# Fitting a minibinder to Cas2

How does a small protein grip a surface made largely of β-strands, where oily side chains lie among polar and charged ones? It has to cover the hydrophobic groups while leaving the polar ones with a partner or access to water. That is the problem posed by this site on the CRISPR-associated endoribonuclease Cas2 from Chloroflexota.

The target sequence, possibly a single domain: MRCLLIYDIPNDRARQKIADACLDYGLQRIQYSAFSGNLSRTHQRELMTEVKRRLGKNAGNIQLFTFPDDIWNARRVINQGESHE

The starting minibinder, 93 residues long: SEEIKAFEKLAKTGGSLNLDMDVVLDEKDKDKTVPVDVPINAIRTKNTVTFVAFIKLKDKPGKPGLMLMNTKKKKFDAEKLLELIKEVVKDIQ

Computed backbone of the complex, before any changes:
Amino acid sequence: MRCLLIYDIPNDRARQKIADACLDYGLQRIQYSAFSGNLSRTHQRELMTEVKRRLGKNAGNIQLFTFPDDIWNARRVINQGESHE
Amino acid sequence: SEEIKAFEKLAKTGGSLNLDMDVVLDEKDKDKTVPVDVPINAIRTKNTVTFVAFIKLKDKPGKPGLMLMNTKKKKFDAEKLLELIKEVVKDIQ
């Protein structure tokens, strides 16, 4: 199952800790506030629990999208932001 | 067009929108449209906006298509978003 985690977190420290959690789970940064990679359902739940914990009381929006691999692979993309690939 | 205005508003506000669209795939045959359902999310960050949409044919079974568009807010072009949706519709029928 392909995952896309996107966030908007104003606090720099919380944002870095959440980025670190994404990297720890093997996701790759695709934009400065977006990560993607394959995760099991169990790891998806664990990641969302961990990023919620790291967000703490800070303001923020964190969204996890999941797609079947065939739908992800057939996606159409325009990327005119920053690239981290 | 009405879709362009909706995309421009969504880019400024973020959030989600569920559009019903009749897509013209061939400009020489504007009477032939493909009705689609476009649930679309816009995620704003400091300098960028990202659109995530699943595009589904309304009148035909099949797999949805996925569209992603990431762009700097100052460079957002709703016509490019519409064009990307049309490309997905061509892919899924």

All structures and binding effects here are predicted rather than measured, and may be mistaken. Each trial alters the template, meaning the best design so far, and is compared with it. Changes are always to the binder.

## Trial 1: Proline in place of Lys72

Problem: What does a rigid ring do late in the binder's fourth strand?

Solution: The modelled interface improves, and proline joins the template. Lysine only grazes target Gln80 and Gly81, whereas proline rests against Gln80. Binder Asn70 also trades a hydrogen bond to the target's Gly81 backbone for one to Asn79. Proline may help by steadying this stretch.

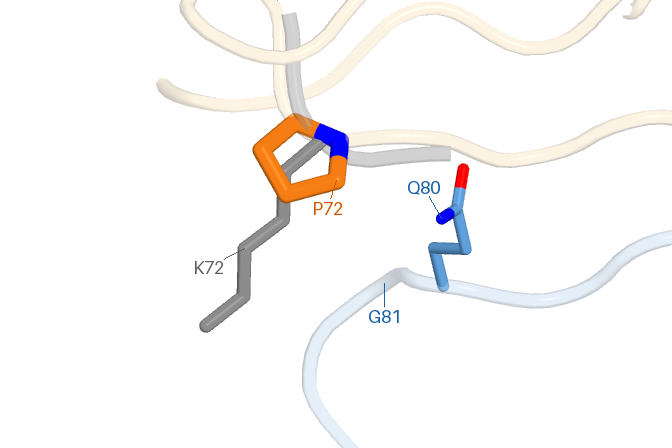
Proline (orange) in place of Lys72 (gray), with target Gln80 and Gly81 (blue). These views use one predicted model apiece and draw its polar contacts as dashes; the text follows the consensus of the predictions, so the two can differ.

## Trial 2: Tyrosine in place of Asn70

Problem: How does the same strand respond to an aromatic side chain?

Solution: The modelled interface deteriorates sharply. Asn70 pairs its backbone with target Ile78 and Gln80 and hydrogen-bonds to Asn79. Tyrosine touches Ile78 and bonds to Gln80, but the backbone pairing disappears and the binder shifts, suggesting that the ring does not fit.

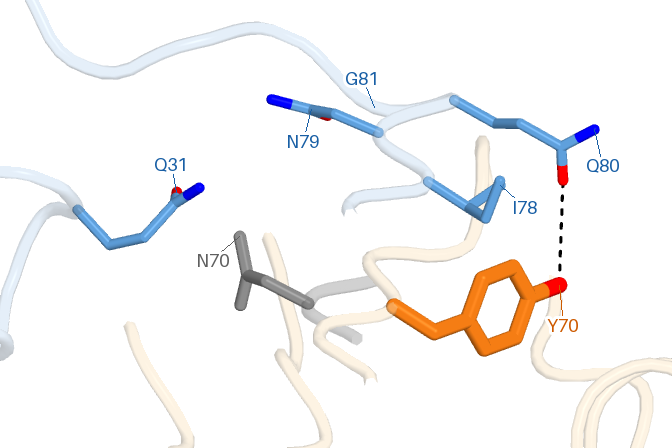
Tyrosine in place of Asn70, with target Gln31, Ile78, Asn79 and Gln80.

## Trial 3: Threonine in place of Asn41, methionine in place of Ile43, tyrosine in place of Phe54, glutamate in place of Pro64

Problem: What happens when the second, third and fourth strands change together?

Solution: The modelled interface improves greatly, and all four changes enter the template. Where Ile43 meets only target Ile6, methionine also reaches Tyr7, Asp8, Asn61 and Gln63. Binder Tyr54 keeps target Phe67 and adds Ile71, while Thr41 stays against target Phe65. Glu64 largely loses proline's contact with target Ile71, and binder Lys63 loses its salt bridge to target Asp70. Methionine's reach is a plausible contributor, but no single change can take the credit.

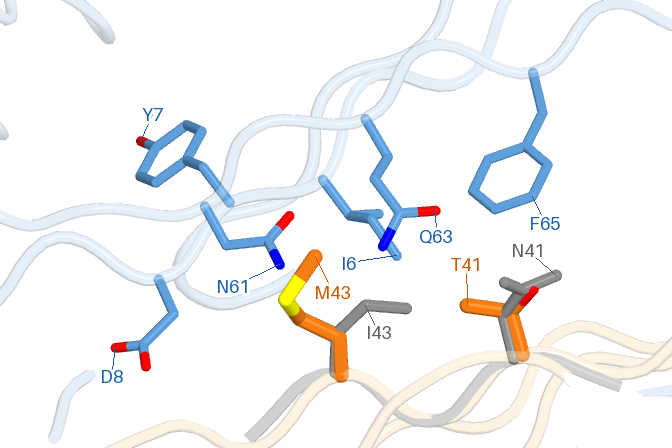
Methionine in place of Ile43 and threonine in place of Asn41, with target Ile6, Tyr7, Asp8, Asn61, Gln63 and Phe65.

## Trial 4: Valine in place of Met69

Problem: Does a shorter, branched residue suit the fourth strand?

Solution: With valine, the modelled interface deteriorates. Both residues touch target Ile78, but binder Met43 loses target Gln63, and binder Leu84 loses target Arg76. The cost may therefore be indirect.

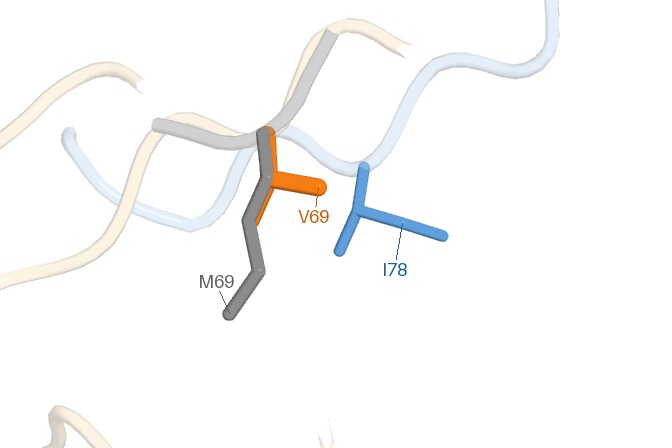
Valine in place of Met69, with target Ile78.

## Trial 5: Asparagine in place of Leu84

Problem: What does a polar amide do in the binder's second helix?

Solution: The modelled interface deteriorates. Leucine lies against target Arg76 and Ile78, while asparagine keeps only Ile78. Binder Glu87 also loses its salt bridge to Arg76, so leucine may help position that arginine.

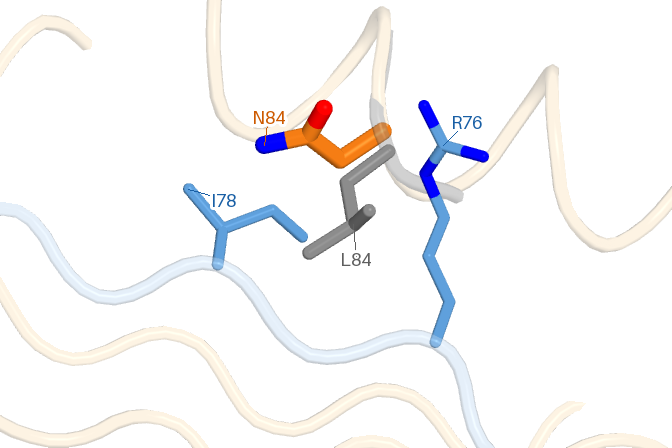
Asparagine in place of Leu84, with target Arg76 and Ile78.

## Trial 6: Tyrosine in place of Glu64, glutamine in place of Asn70, aspartate in place of Lys80, asparagine in place of Asp91

Problem: What follows from changing the fourth strand and second helix at once?

Solution: The modelled interface deteriorates severely, and the binder cannot be placed reliably. In the template, Asn70 pairs with the target's strand, Lys80 touches target Ile78, and Asp91 forms a salt bridge with target Arg76. Disturbing any of these could matter, but the effects cannot be separated.

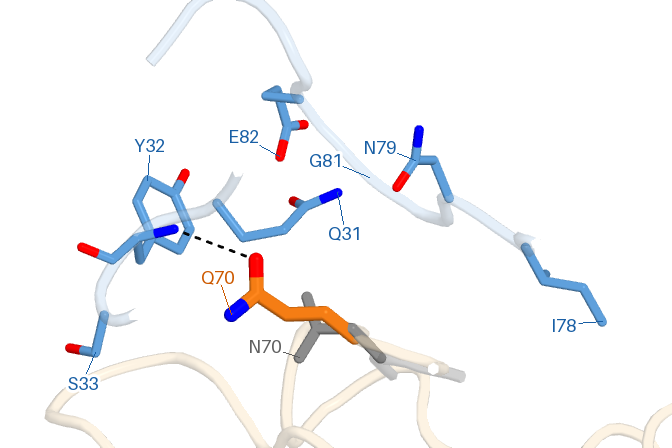
Glutamine in place of Asn70, with target Gln31, Tyr32, Ile78 and Asn79.

## Trial 7: Tyrosine in place of Met43

Problem: Can a ring stand in for a flexible chain on the second strand?

Solution: Here the modelled interface deteriorates markedly. Tyrosine gains a hydrogen bond to target Gln63 but gives up Asp8 and Asn61, and contacts elsewhere with target Phe65 and Trp72 are lost. A rigid ring probably follows this surface less well than methionine.

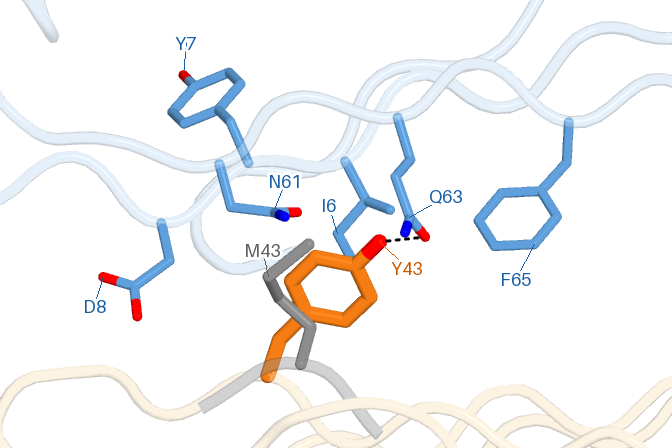
Tyrosine in place of Met43, with target Ile6, Tyr7, Asp8, Asn61 and Gln63.

## Trial 8: Arginine in place of Leu66

Problem: How does a positive charge fare at this point on the fourth strand?

Solution: The modelled interface deteriorates drastically, leaving no trustworthy arrangement of the complex. Leucine nestles against target Phe67, Trp72 and Arg75. A long, charged side chain is likely a poor match for this mostly hydrophobic spot beside another arginine.

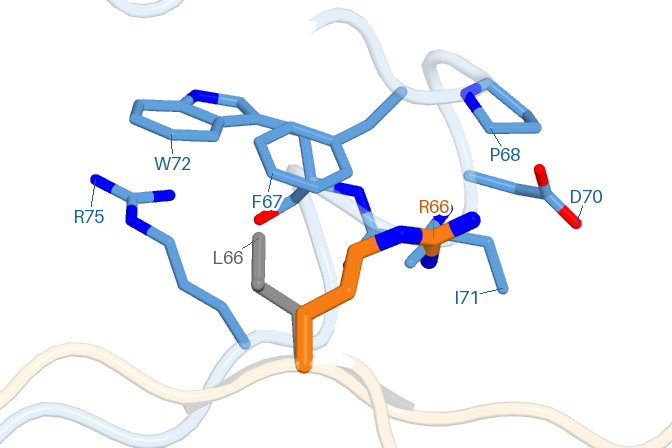
Arginine in place of Leu66, overlaid on the template's pose, with target Phe67, Trp72 and Arg75.

## Trial 9: Aspartate in place of Glu64

Problem: Does the length of this fourth-strand acid matter?

Solution: The modelled interface is essentially unchanged, so the template keeps glutamate. Aspartate makes fuller contact with target Ile71, while binder Met43 loses target Asp8 and binder Val52 loses target Leu4. These differences may cancel out.

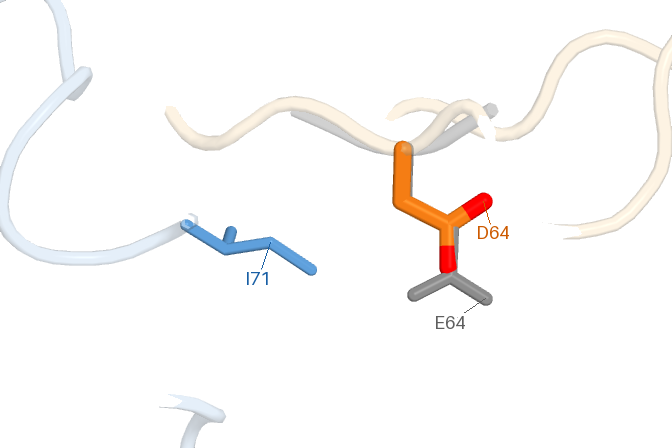
Aspartate in place of Glu64, with target Ile71.

## Trial 10: Arginine in place of Asn70

Problem: What does a longer hydrogen-bond donor do on the fourth strand?

Solution: The modelled interface deteriorates. Arginine preserves the backbone pairing and bonds to target Gln31 and the Tyr32 backbone. However, the bond to target Asn79 goes, as does binder Thr50's bond to Gln31. The new hydrogen bonds apparently do not repay those lost.

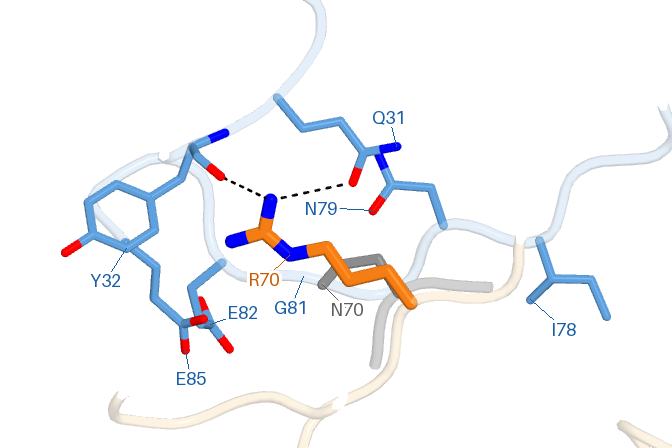
Arginine in place of Asn70, with target Gln31, Tyr32, Ile78 and Asn79.

## Trial 11: Isoleucine in place of Gly65

Problem: What happens when a fourth-strand glycine acquires a side chain?

Solution: Adding one makes the modelled interface deteriorate. Glycine only skims target Ile71, whereas isoleucine leans on Arg76. Although other contacts form, binder Met43, Thr50 and Val52 each lose an interaction, hinting that the bulk unsettles the rest of the sheet.

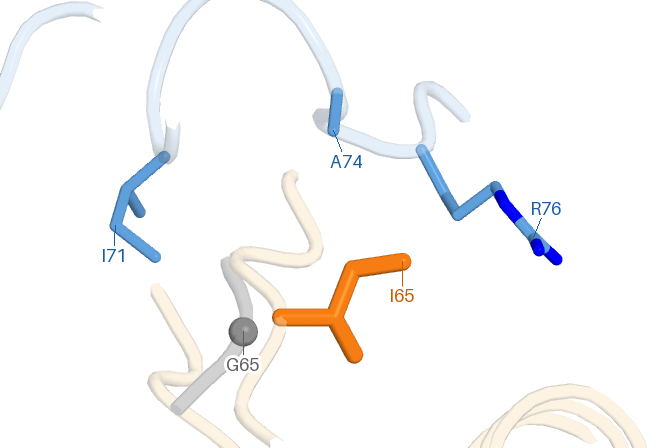
Isoleucine in place of Gly65, with target Ile71, Ala74 and Arg76.

## Trial 12: Tryptophan in place of Lys80

Problem: Does a broad aromatic surface suit the second helix?

Solution: The modelled interface deteriorates. Tryptophan keeps lysine's contact with target Ile78 and adds Gln80, while binder Leu84 parts from target Arg76. That loss may matter, but the contacts offer no clear explanation.

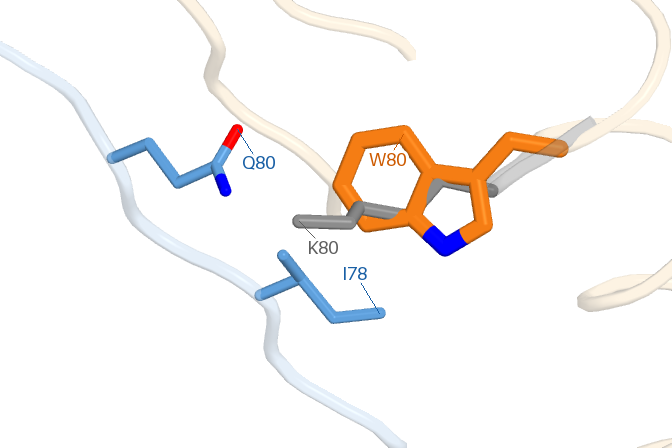
Tryptophan in place of Lys80, with target Ile78 and Gln80.

## Trial 13: Asparagine in place of Met43

Problem: How does a small polar residue fare on the second strand?

Solution: With asparagine, the modelled interface deteriorates. It keeps target Ile6 and bonds to the Tyr7 backbone, but no longer reaches Asp8, Asn61 or Gln63. Together with the tyrosine trial, this suggests that flexible reach counts for more here than an added hydrogen bond.

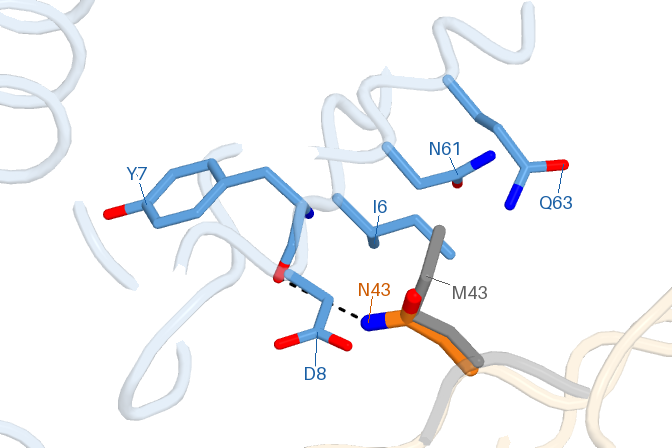
Asparagine in place of Met43, with target Ile6, Tyr7, Asp8, Asn61 and Gln63.

## Trial 14: Phenylalanine in place of Leu66

Problem: What if this fourth-strand residue stays hydrophobic but grows?

Solution: The modelled interface deteriorates steeply. Phenylalanine retains leucine's contacts and adds target Leu4, but binder Val52 loses Leu4, and binder Thr41 and Met43 lose target Phe67's neighbour on the strand, Phe65, and target Asp8, respectively. The ring seems to win its contact at the expense of others.

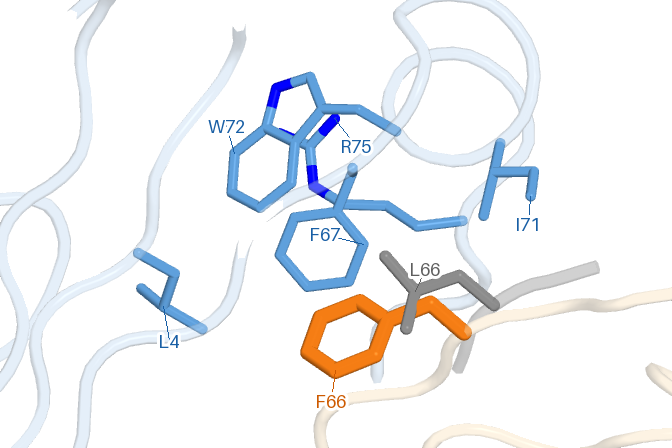
Phenylalanine in place of Leu66, with target Leu4, Phe67, Trp72 and Arg75.

## Trial 15: Histidine in place of Tyr54

Problem: Does a smaller ring suit the third strand?

Solution: The modelled interface deteriorates. Tyrosine spans target Phe67 and Ile71, while histidine reaches only Phe67. The smaller, more polar ring probably covers this hydrophobic patch less well.

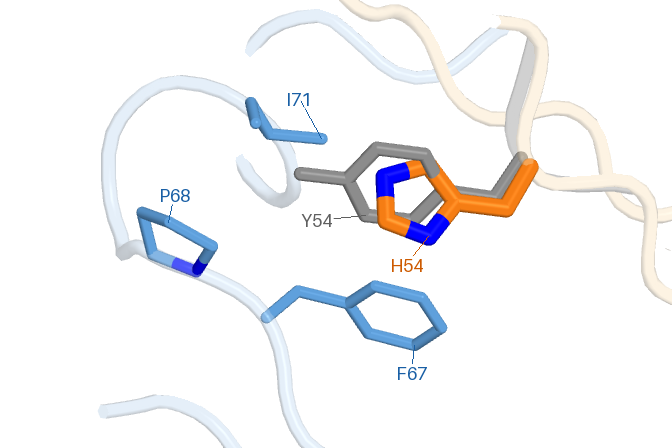
Histidine in place of Tyr54, with target Phe67, Pro68 and Ile71.

## Trial 16: Proline in place of Arg44

Problem: What does restricting the backbone do to the second strand?

Solution: The modelled interface improves, and the template takes on proline. Neither residue does more than brush target Asp8, but binder Thr45 now settles against it, and binder Leu68 gains target Arg75. The benefit looks indirect, perhaps arising from backbone shape.

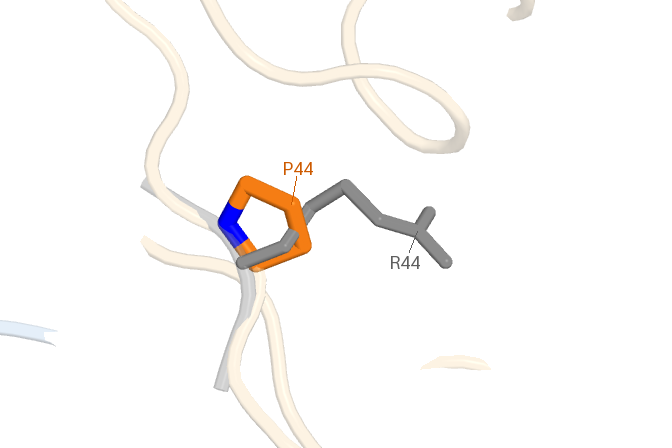
Proline in place of Arg44, with no target residue near enough to show.

## Trial 17: Methionine in place of Val52

Problem: How does a longer hydrophobic chain fare on the third strand?

Solution: The modelled interface deteriorates heavily. Valine touches target Leu4 and Phe65; methionine trades Leu4 for Phe67, and binder Leu68 loses target Arg75. This spot appears to favor a compact side chain, though the contacts hardly explain so large an effect.

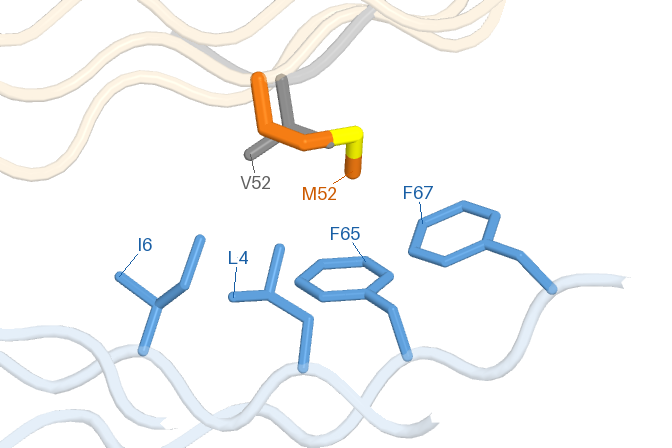
Methionine in place of Val52, with target Leu4, Ile6, Phe65 and Phe67.

## The resulting design

The best design is the template from trial 16, carrying Thr41, Met43, Pro44, Tyr54, Glu64 and Pro72. Its modelled interface is greatly improved over the start and is predicted with confidence.

Its sequence: SEEIKAFEKLAKTGGSLNLDMDVVLDEKDKDKTVPVDVPITAMPTKNTVTFVAYIKLKDKPGKEGLMLMNTPKKKFDAEKLLELIKEVVKDIQ

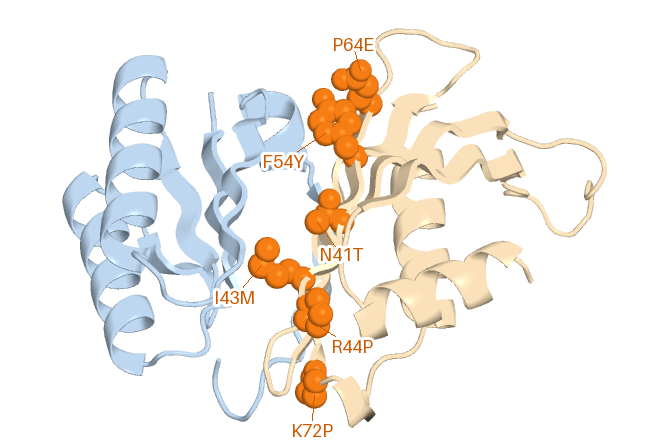
The final complex, with the target pale blue, the binder pale orange and side chains that differ from the start as orange spheres.

## What this target wants from a binder

The predictions favor a binder that pairs a strand with the target's, joining the backbones of binder Leu66, Leu68 and Asn70 to target Arg76, Ile78 and Gln80. Position 70 does best with asparagine, which also bonds to target Asn79.

Beside that pairing, they favor carefully sized side chains: leucine at 66 against target Phe67 and Trp72, valine at 52 against Leu4 and Phe65, tyrosine at 54 across Phe67 and Ile71, and flexible methionine at 43 between Ile6 and Gln63. Binder Met69 and Leu84 cover target Ile78, while binder Glu87 and Asp91 form salt bridges with target Arg76. Proline is favored at the peripheral positions 44 and 72.

The predictions argue against extra bulk at binder positions 52, 65, 66, 70 and 80, positive charge at 66, a tyrosine at 43, and short polar residues at 43 or 84. A new contact often fails to help the modelled interface when existing ones are lost along with it.